# Redesigning a minibinder for a universal stress protein

The target is a universal stress protein from Rhodobacterales.

Target sequence: MYSNILVPIALDNEDDRTPQALNIAKTLAADGATITLLHVVEAVPSYAISYISSDILDATRKGIESEMARLAAENGANSVVIEGHAGRSILDYAEEQGNDLIVIASHRPGMQTLLLGSTATHVVRHALCSVHVLR

Starting binder: HHHHEEEEEEEEKEKKIKEMVKKYKEVKPLIKKMPKEEAEELVEEFAKEYKSVNLRLAMLFANSLLKIIKEANQ

The predicted pose of the binder on its target:
Amino acid sequence: MYSNILVPIALDNEDDRTPQALNIAKTLAADGATITLLHVVEAVPSYAISYISSDILDATRKGIESEMARLAAENGANSVVIEGHAGRSILDYAEEQGNDLIVIASHRPGMQTLLLGSTATHVVRHALCSVHVLR
Amino acid sequence: HHHHEEEEEEEEKEKKIKEMVKKYKEVKPLIKKMPKEEAEELVEEFAKEYKSVNLRLAMLFANSLLKIIKEANQ
Repeated sequence: MYSNILVPIALDNEDDRTPQALNIAKTLAADGATITLLHVVEAVPSYAISYISSDILDATRKGIESEMARLAAENGANSVVIEGHAGRSILDYAEEQGNDLIVIASHRPGMQTLLLGSTATHVVRHALCSVHVLR
Repeated sequence: HHHHEEEEEEEEKEKKIKEMVKKYKEVKPLIKKMPKEEAEELVEEFAKEYKSVNLRLAMLFANSLLKIIKEANQ
């Protein structure tokens, strides 16, 4: 049983394993455990930034935060959105917050479904806590 | 080595991001000339195609296009 479970969410939805990850988190949760949904937003490349107005930047960030909050509320969880490299940010967050389990999907869309994604691989290799990998 | 494979993945992702920018530039003038419902479908297909590449950027471009559609149809 785990007390402080982190569930990274990709929000790309093509082969969405979010319901499965949440079911695993809830099944493994001790009484009174905290479940946190985490989304890591990547930086916008410099050559793309000129096409983006400041109001679209703000509206899009708020939209991502609202979707995460909705998912968290529906599942009795907390939501967090941070910016950075996905694998490193997940690990840093888990260490800082004392998560004792990370539930992460090995999502690779298309023909690469047999391979772990780079985020999942990085987390498995470097995590100091338990990791449950969905295939 | 894993480092070699990771470099190839980053190069492939960068290529797909540049493709997304090019596609955005192609789609932008088209949505001004089509019916609202058809334009929204095109934006949805654009977002579906690129969300796995870079979710934030795909959403930024999609939201920019949706704003254009709204302004053209007010």

Every structure and binding outcome here comes from computation rather than experiment.

## Leu55→Val/Met59→Val

Does Leu55→Val/Met59→Val make this a weaker binder?

Prediction: Yes, weaker. In the binder's third helix, Leu55 rests against target Leu11, and Met59 against target Thr60 and Ile64. Neither valine keeps a stable contact, probably because valine is too short. The starting design stays.

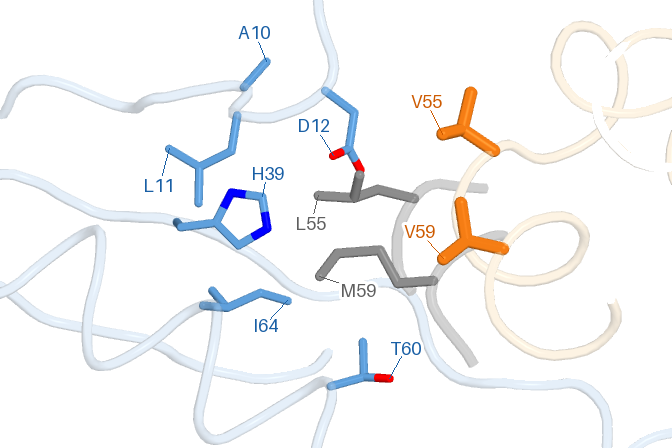
Leu55→Val/Met59→Val near target Leu11, Thr60 and Ile64, with old side chains gray, new ones orange and target residues blue. Throughout, dashed lines are the polar contacts of just the one model drawn; a bond that most other predictions lack is treated as absent in the text.

## Leu55→Tyr

Could you tell me whether Leu55→Tyr improves affinity?

Prediction: Yes, affinity improves. Tyrosine keeps target Leu11 and adds His39 and Ile64, although binder Met59 loses its packing against Thr60 and Ile64. The broad ring seems to span this patch better than leucine. This becomes the best design so far.

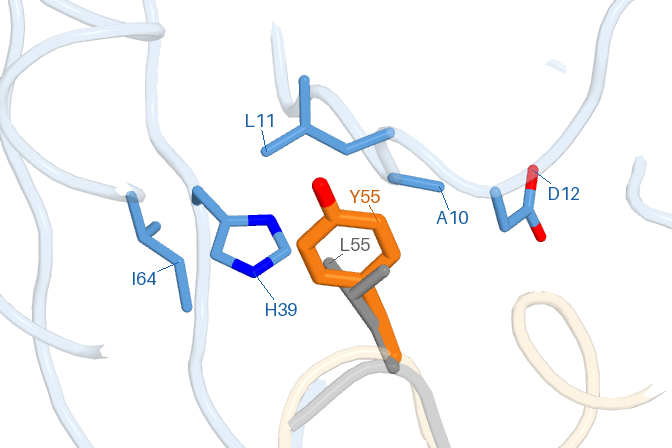
Leu55→Tyr beside target Leu11, His39 and Ile64.

## Lys18→Leu/Met59→Val

If the binder carried Lys18→Leu/Met59→Val, would binding get stronger?

Prediction: No, it would weaken instead. Leu18, in the first helix, lies against target Tyr47 as lysine did, and Val59 meets target Thr60, which methionine only grazed. These contacts do not explain the drop, and both changes are discarded.

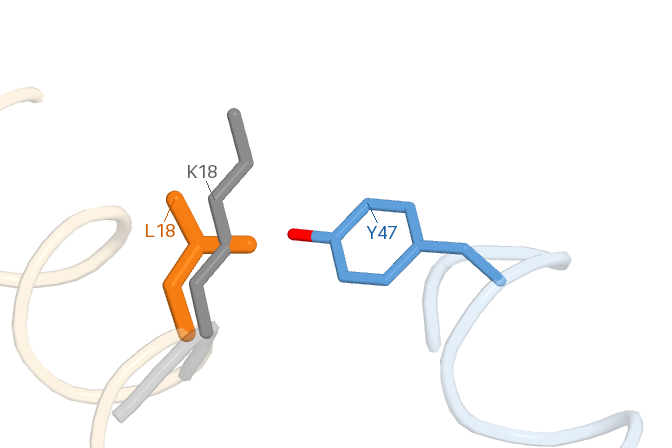
Lys18→Leu beside target Tyr47.

## Lys48→Arg

Could Lys48→Arg weaken the interaction?

Prediction: Unlikely; it should stay similar. Lys48, in the second helix, touches target Glu14. Arginine keeps the positive charge but loses the contact, suggesting that this touch contributes little. Lysine stays.

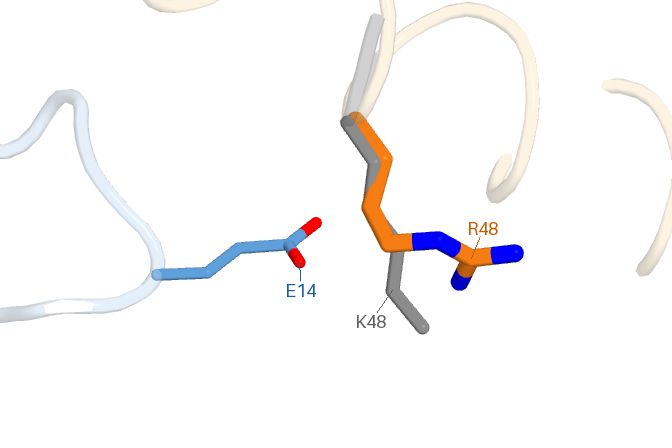
Lys48→Arg near target Glu14.

## Asn54→His

Does Asn54→His make this a weaker binder?

Prediction: No, a stronger one. In the loop before the third helix, asparagine only brushes target Glu42 and Ala43. Histidine settles against Glu42 and hydrogen-bonds to the Ala43 backbone, while binder Arg56 loses target Val41. A ring offering both packing and hydrogen bonding may anchor the loop better. His54 is carried forward.

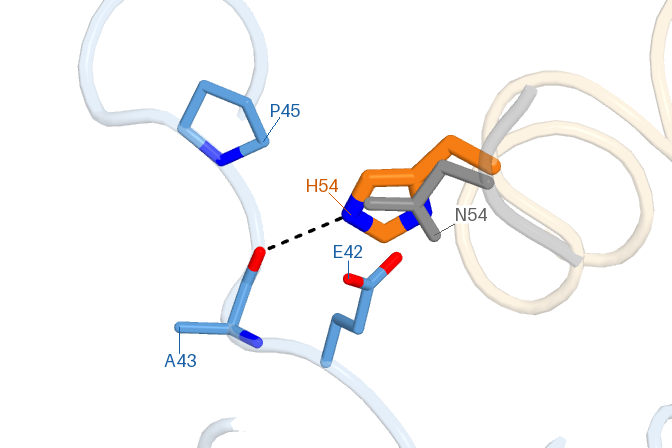
Asn54→His beside target Glu42, Ala43 and Pro45.

## Arg56→Tyr

Can you tell me whether Arg56→Tyr improves affinity?

Prediction: No, affinity is steady. From the third helix, arginine forms a salt bridge with target Glu83, hydrogen-bonds to the Glu42 backbone and touches Val44. Tyrosine instead lies against target Val41, Val44, Thr60 and Ile64. Elsewhere, binder Val21 gains target Ala48, and binder Glu9 loses a hydrogen bond to target Ser118. New packing appears to offset lost polar bonds, and the variant is not kept.

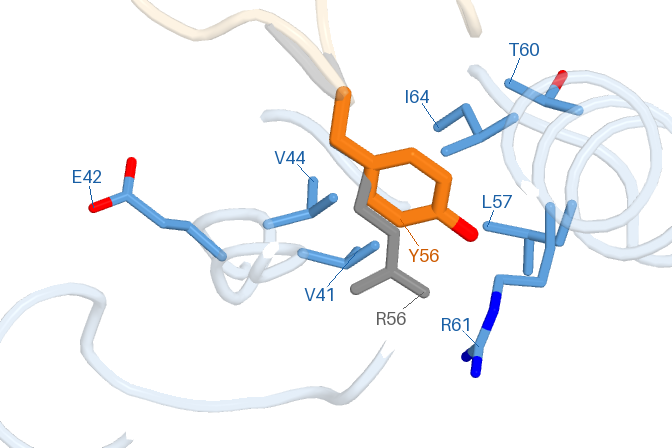
Arg56→Tyr among target Val41, Glu42, Val44, Thr60 and Ile64.

## Lys16→Arg/Lys25→Tyr

With Lys16→Arg/Lys25→Tyr, would binding get stronger?

Prediction: No, it would weaken greatly. Both positions are in the first helix, and neither residue at 16 holds a target contact. Tyr25 still touches target Tyr51 but lacks lysine's hydrogen bond to it, and binder Tyr24 loses Tyr51 altogether. The contacts alone do not explain so large a drop, and neither change can be singled out. Both are discarded.

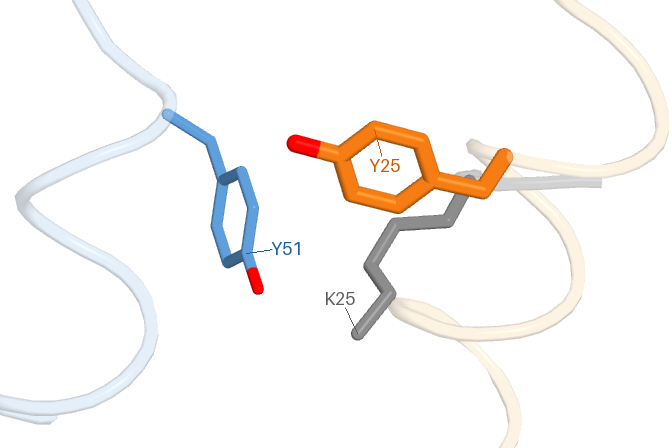
Lys25→Tyr beside target Tyr51.

## Arg56→Tyr/Leu60→Ala

Could Arg56→Tyr/Leu60→Ala weaken the interaction?

Prediction: Unlikely; it should strengthen it. Tyr56 again trades arginine's polar bonds for packing against target Val41, Val44, Thr60 and Ile64. Now it also reaches target Leu57 and Arg61, and hydrogen-bonds to that leucine's backbone. One helical turn away, Ala60 keeps target Ile52 and Thr60 but gives up Ile56 and Leu57. Binder Val21 gains target Ala48, while binder Lys67 loses target Ile56.

Tyr56 alone was neutral, so the smaller residue at 60 plausibly makes room for the ring to seat more fully. Both changes join the best design so far.

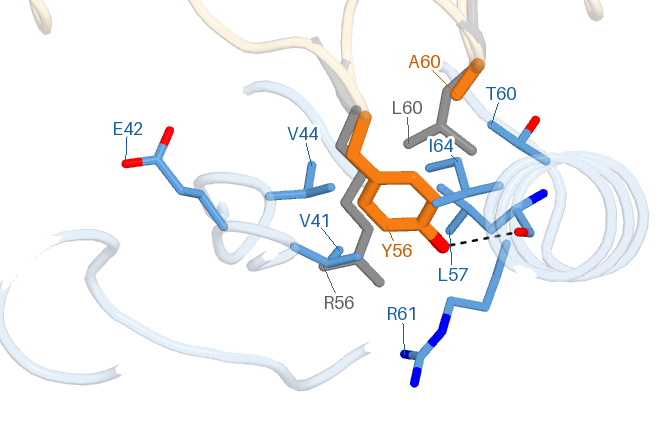
Arg56→Tyr/Leu60→Ala among target Val41, Val44, Leu57, Thr60, Arg61 and Ile64.

## Ile17→Gly/Lys25→Gln

Does Ile17→Gly/Lys25→Gln make this a weaker binder?

Prediction: No, binding is essentially unchanged. In the first helix, Ile17 covers target Pro45 and Tyr47, whereas glycine only skims Tyr47. Gln25 touches target Tyr51 without lysine's hydrogen bond, and binder Tyr24 loses Tyr51. Binder Leu57 picks up Pro45, which may partly compensate. Neither change is kept.

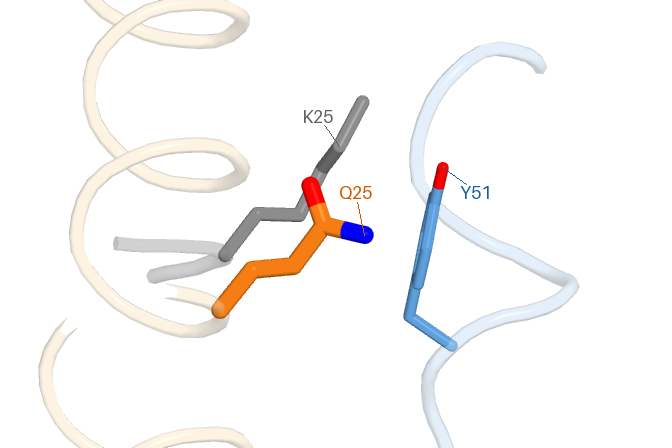
Lys25→Gln beside target Tyr51.

## Lys13→Arg/Ile68→Val

Could you tell me whether Lys13→Arg/Ile68→Val improves affinity?

Prediction: No, affinity is steady. Arginine preserves the first helix's salt bridge to target Glu42, as its charge would suggest. Position 68, in the third helix, has no lasting target contact with either side chain. The variant is set aside.

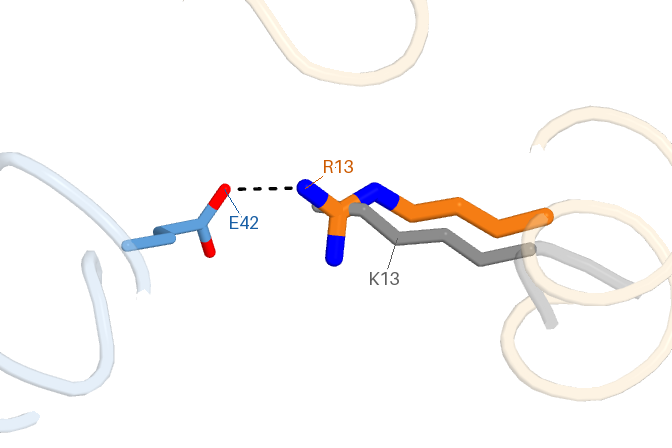
Lys13→Arg beside target Glu42.

## Tyr24→Phe

If the binder carried Tyr24→Phe, would binding get stronger?

Prediction: No, it would stay about the same. Either ring at this first-helix position leans on target Tyr51, so the hydroxyl seems dispensable. Tyrosine stays.

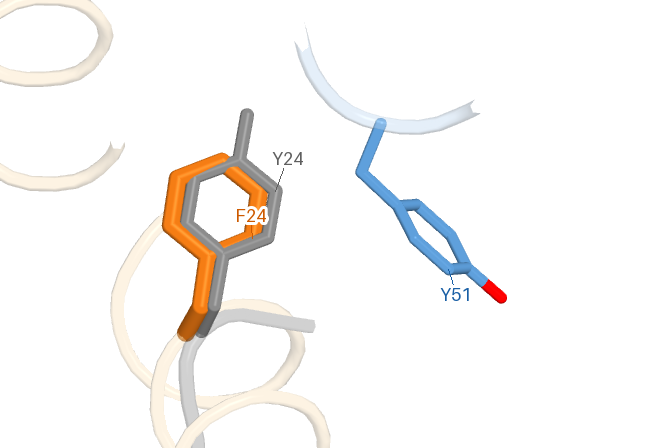
Tyr24→Phe beside target Tyr51.

## Tyr55→His

Could Tyr55→His weaken the interaction?

Prediction: Unlikely; it should stay similar. Tyr55 now contacts target Leu11, Asp12 and Ile64. Histidine touches Leu11, His39 and Ile64 and hydrogen-bonds to the Leu11 backbone. Meanwhile, binder Tyr24, Ser52 and Tyr56 lose target Tyr51, Asp12 and Ile64, respectively. The gains and losses may cancel, and tyrosine is retained.

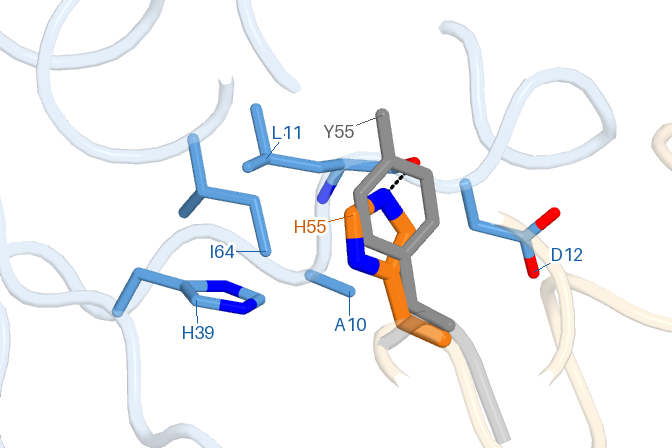
Tyr55→His among target Leu11, Asp12, His39 and Ile64.

## Lys25→Val

Does Lys25→Val make this a weaker binder?

Prediction: No, binding is about the same. Valine keeps the contact with target Tyr51 but cannot make lysine's hydrogen bond. As with glutamine, that bond looks optional, so its loss probably does not explain the Lys16→Arg/Lys25→Tyr result. Lysine stays.

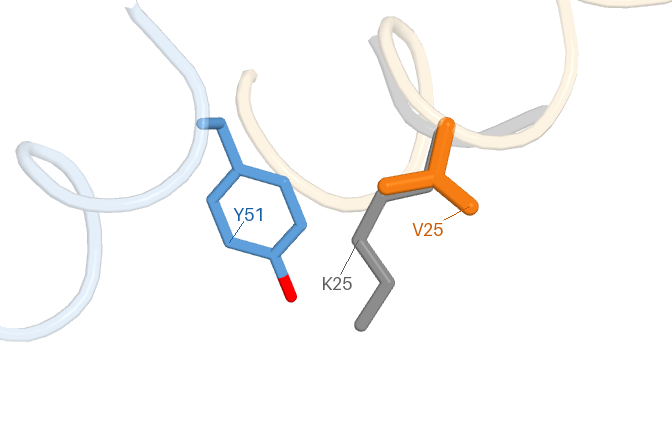
Lys25→Val beside target Tyr51.

## Glu5→Leu

Can you tell me whether Glu5→Leu improves affinity?

Prediction: No, affinity is steady. Early in the first helix, neither residue holds a contact with the target, so the added hydrophobic surface apparently finds no partner. The change is dropped.

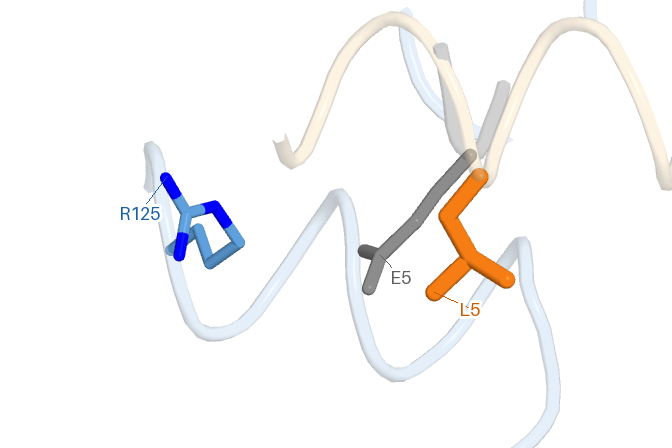
Glu5→Leu with target Arg125.

## Tyr56→Phe/Phe61→Leu

With Tyr56→Phe/Phe61→Leu, would binding get stronger?

Prediction: No, it would stay about the same. Phe56 keeps all of tyrosine's packing but loses the hydrogen bond to the target Leu57 backbone, hinting that the ring matters more than the hydroxyl. Further along the third helix, Leu61 keeps target Ile52 and lets go of Tyr51. Neither change is kept.

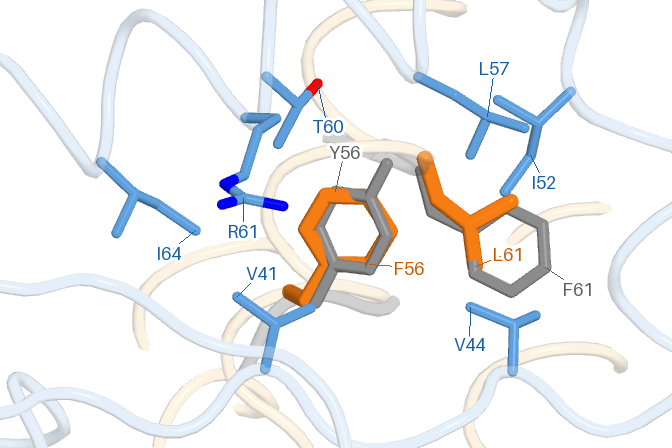
Tyr56→Phe/Phe61→Leu among target Val41, Val44, Ile52, Leu57 and Ile64.

## Ser52→Gly

Could Ser52→Gly weaken the interaction?

Prediction: Unlikely; it should stay similar. Ser52, in the second helix, sits against target Asp12, which glycine hardly reaches. This small contact seems to add little, and serine stays.

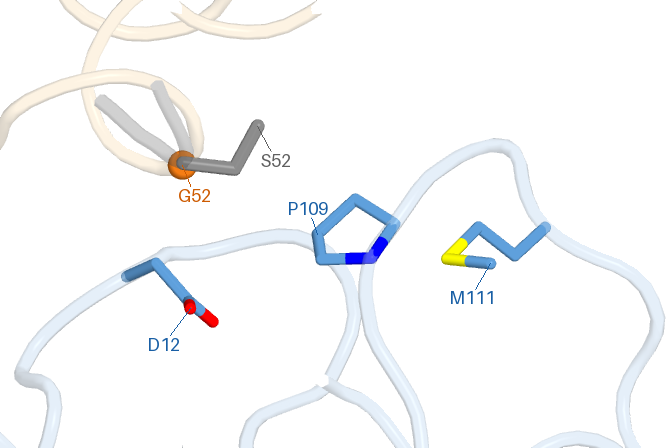
Ser52→Gly with target Asp12, Pro109 and Met111.

## The final design

The best design overall carries Asn54→His/Leu55→Tyr/Arg56→Tyr/Leu60→Ala. It is predicted to bind far better than the starting design, and its interface is modelled with confidence.

Final binder: HHHHEEEEEEEEKEKKIKEMVKKYKEVKPLIKKMPKEEAEELVEEFAKEYKSVHYYLAMAFANSLLKIIKEANQ

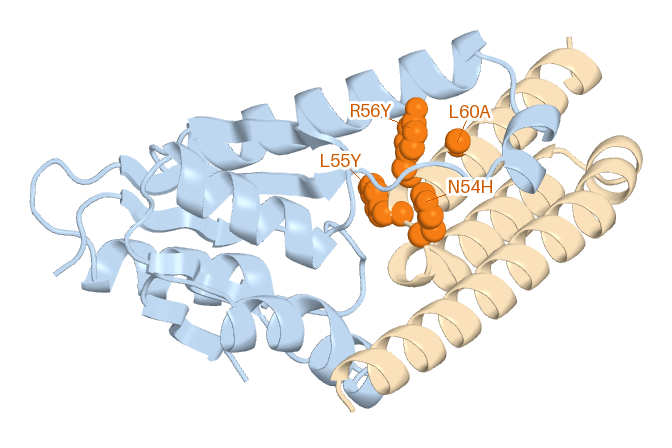
The final complex, with the target pale blue, the binder pale orange and side chains that differ from the start as orange spheres.

## What this target wants from a binder

The predictions favor a run of rings at binder positions 54 to 56. Histidine at 54 combines packing against target Glu42 with a backbone hydrogen bond to Ala43. Tyrosine or histidine at 55 bridges target Leu11 and Ile64. Tyrosine at 56, or apparently phenylalanine, fills the largely hydrophobic patch around target Val41, Val44, Leu57 and Ile64, with the gain appearing only alongside a small alanine at binder position 60.

The first helix covers target Tyr47 and Tyr51 and is often more forgiving. The predictions accept lysine or arginine at 13 opposite target Glu42, tyrosine or phenylalanine at 24, and lysine, glutamine or valine at 25.

They disfavor Leu55→Val/Met59→Val, Lys18→Leu/Met59→Val and especially Lys16→Arg/Lys25→Tyr. Valine at 59 is a recurring suspect, but none of these changes was tried alone, so the caution applies to the pairs.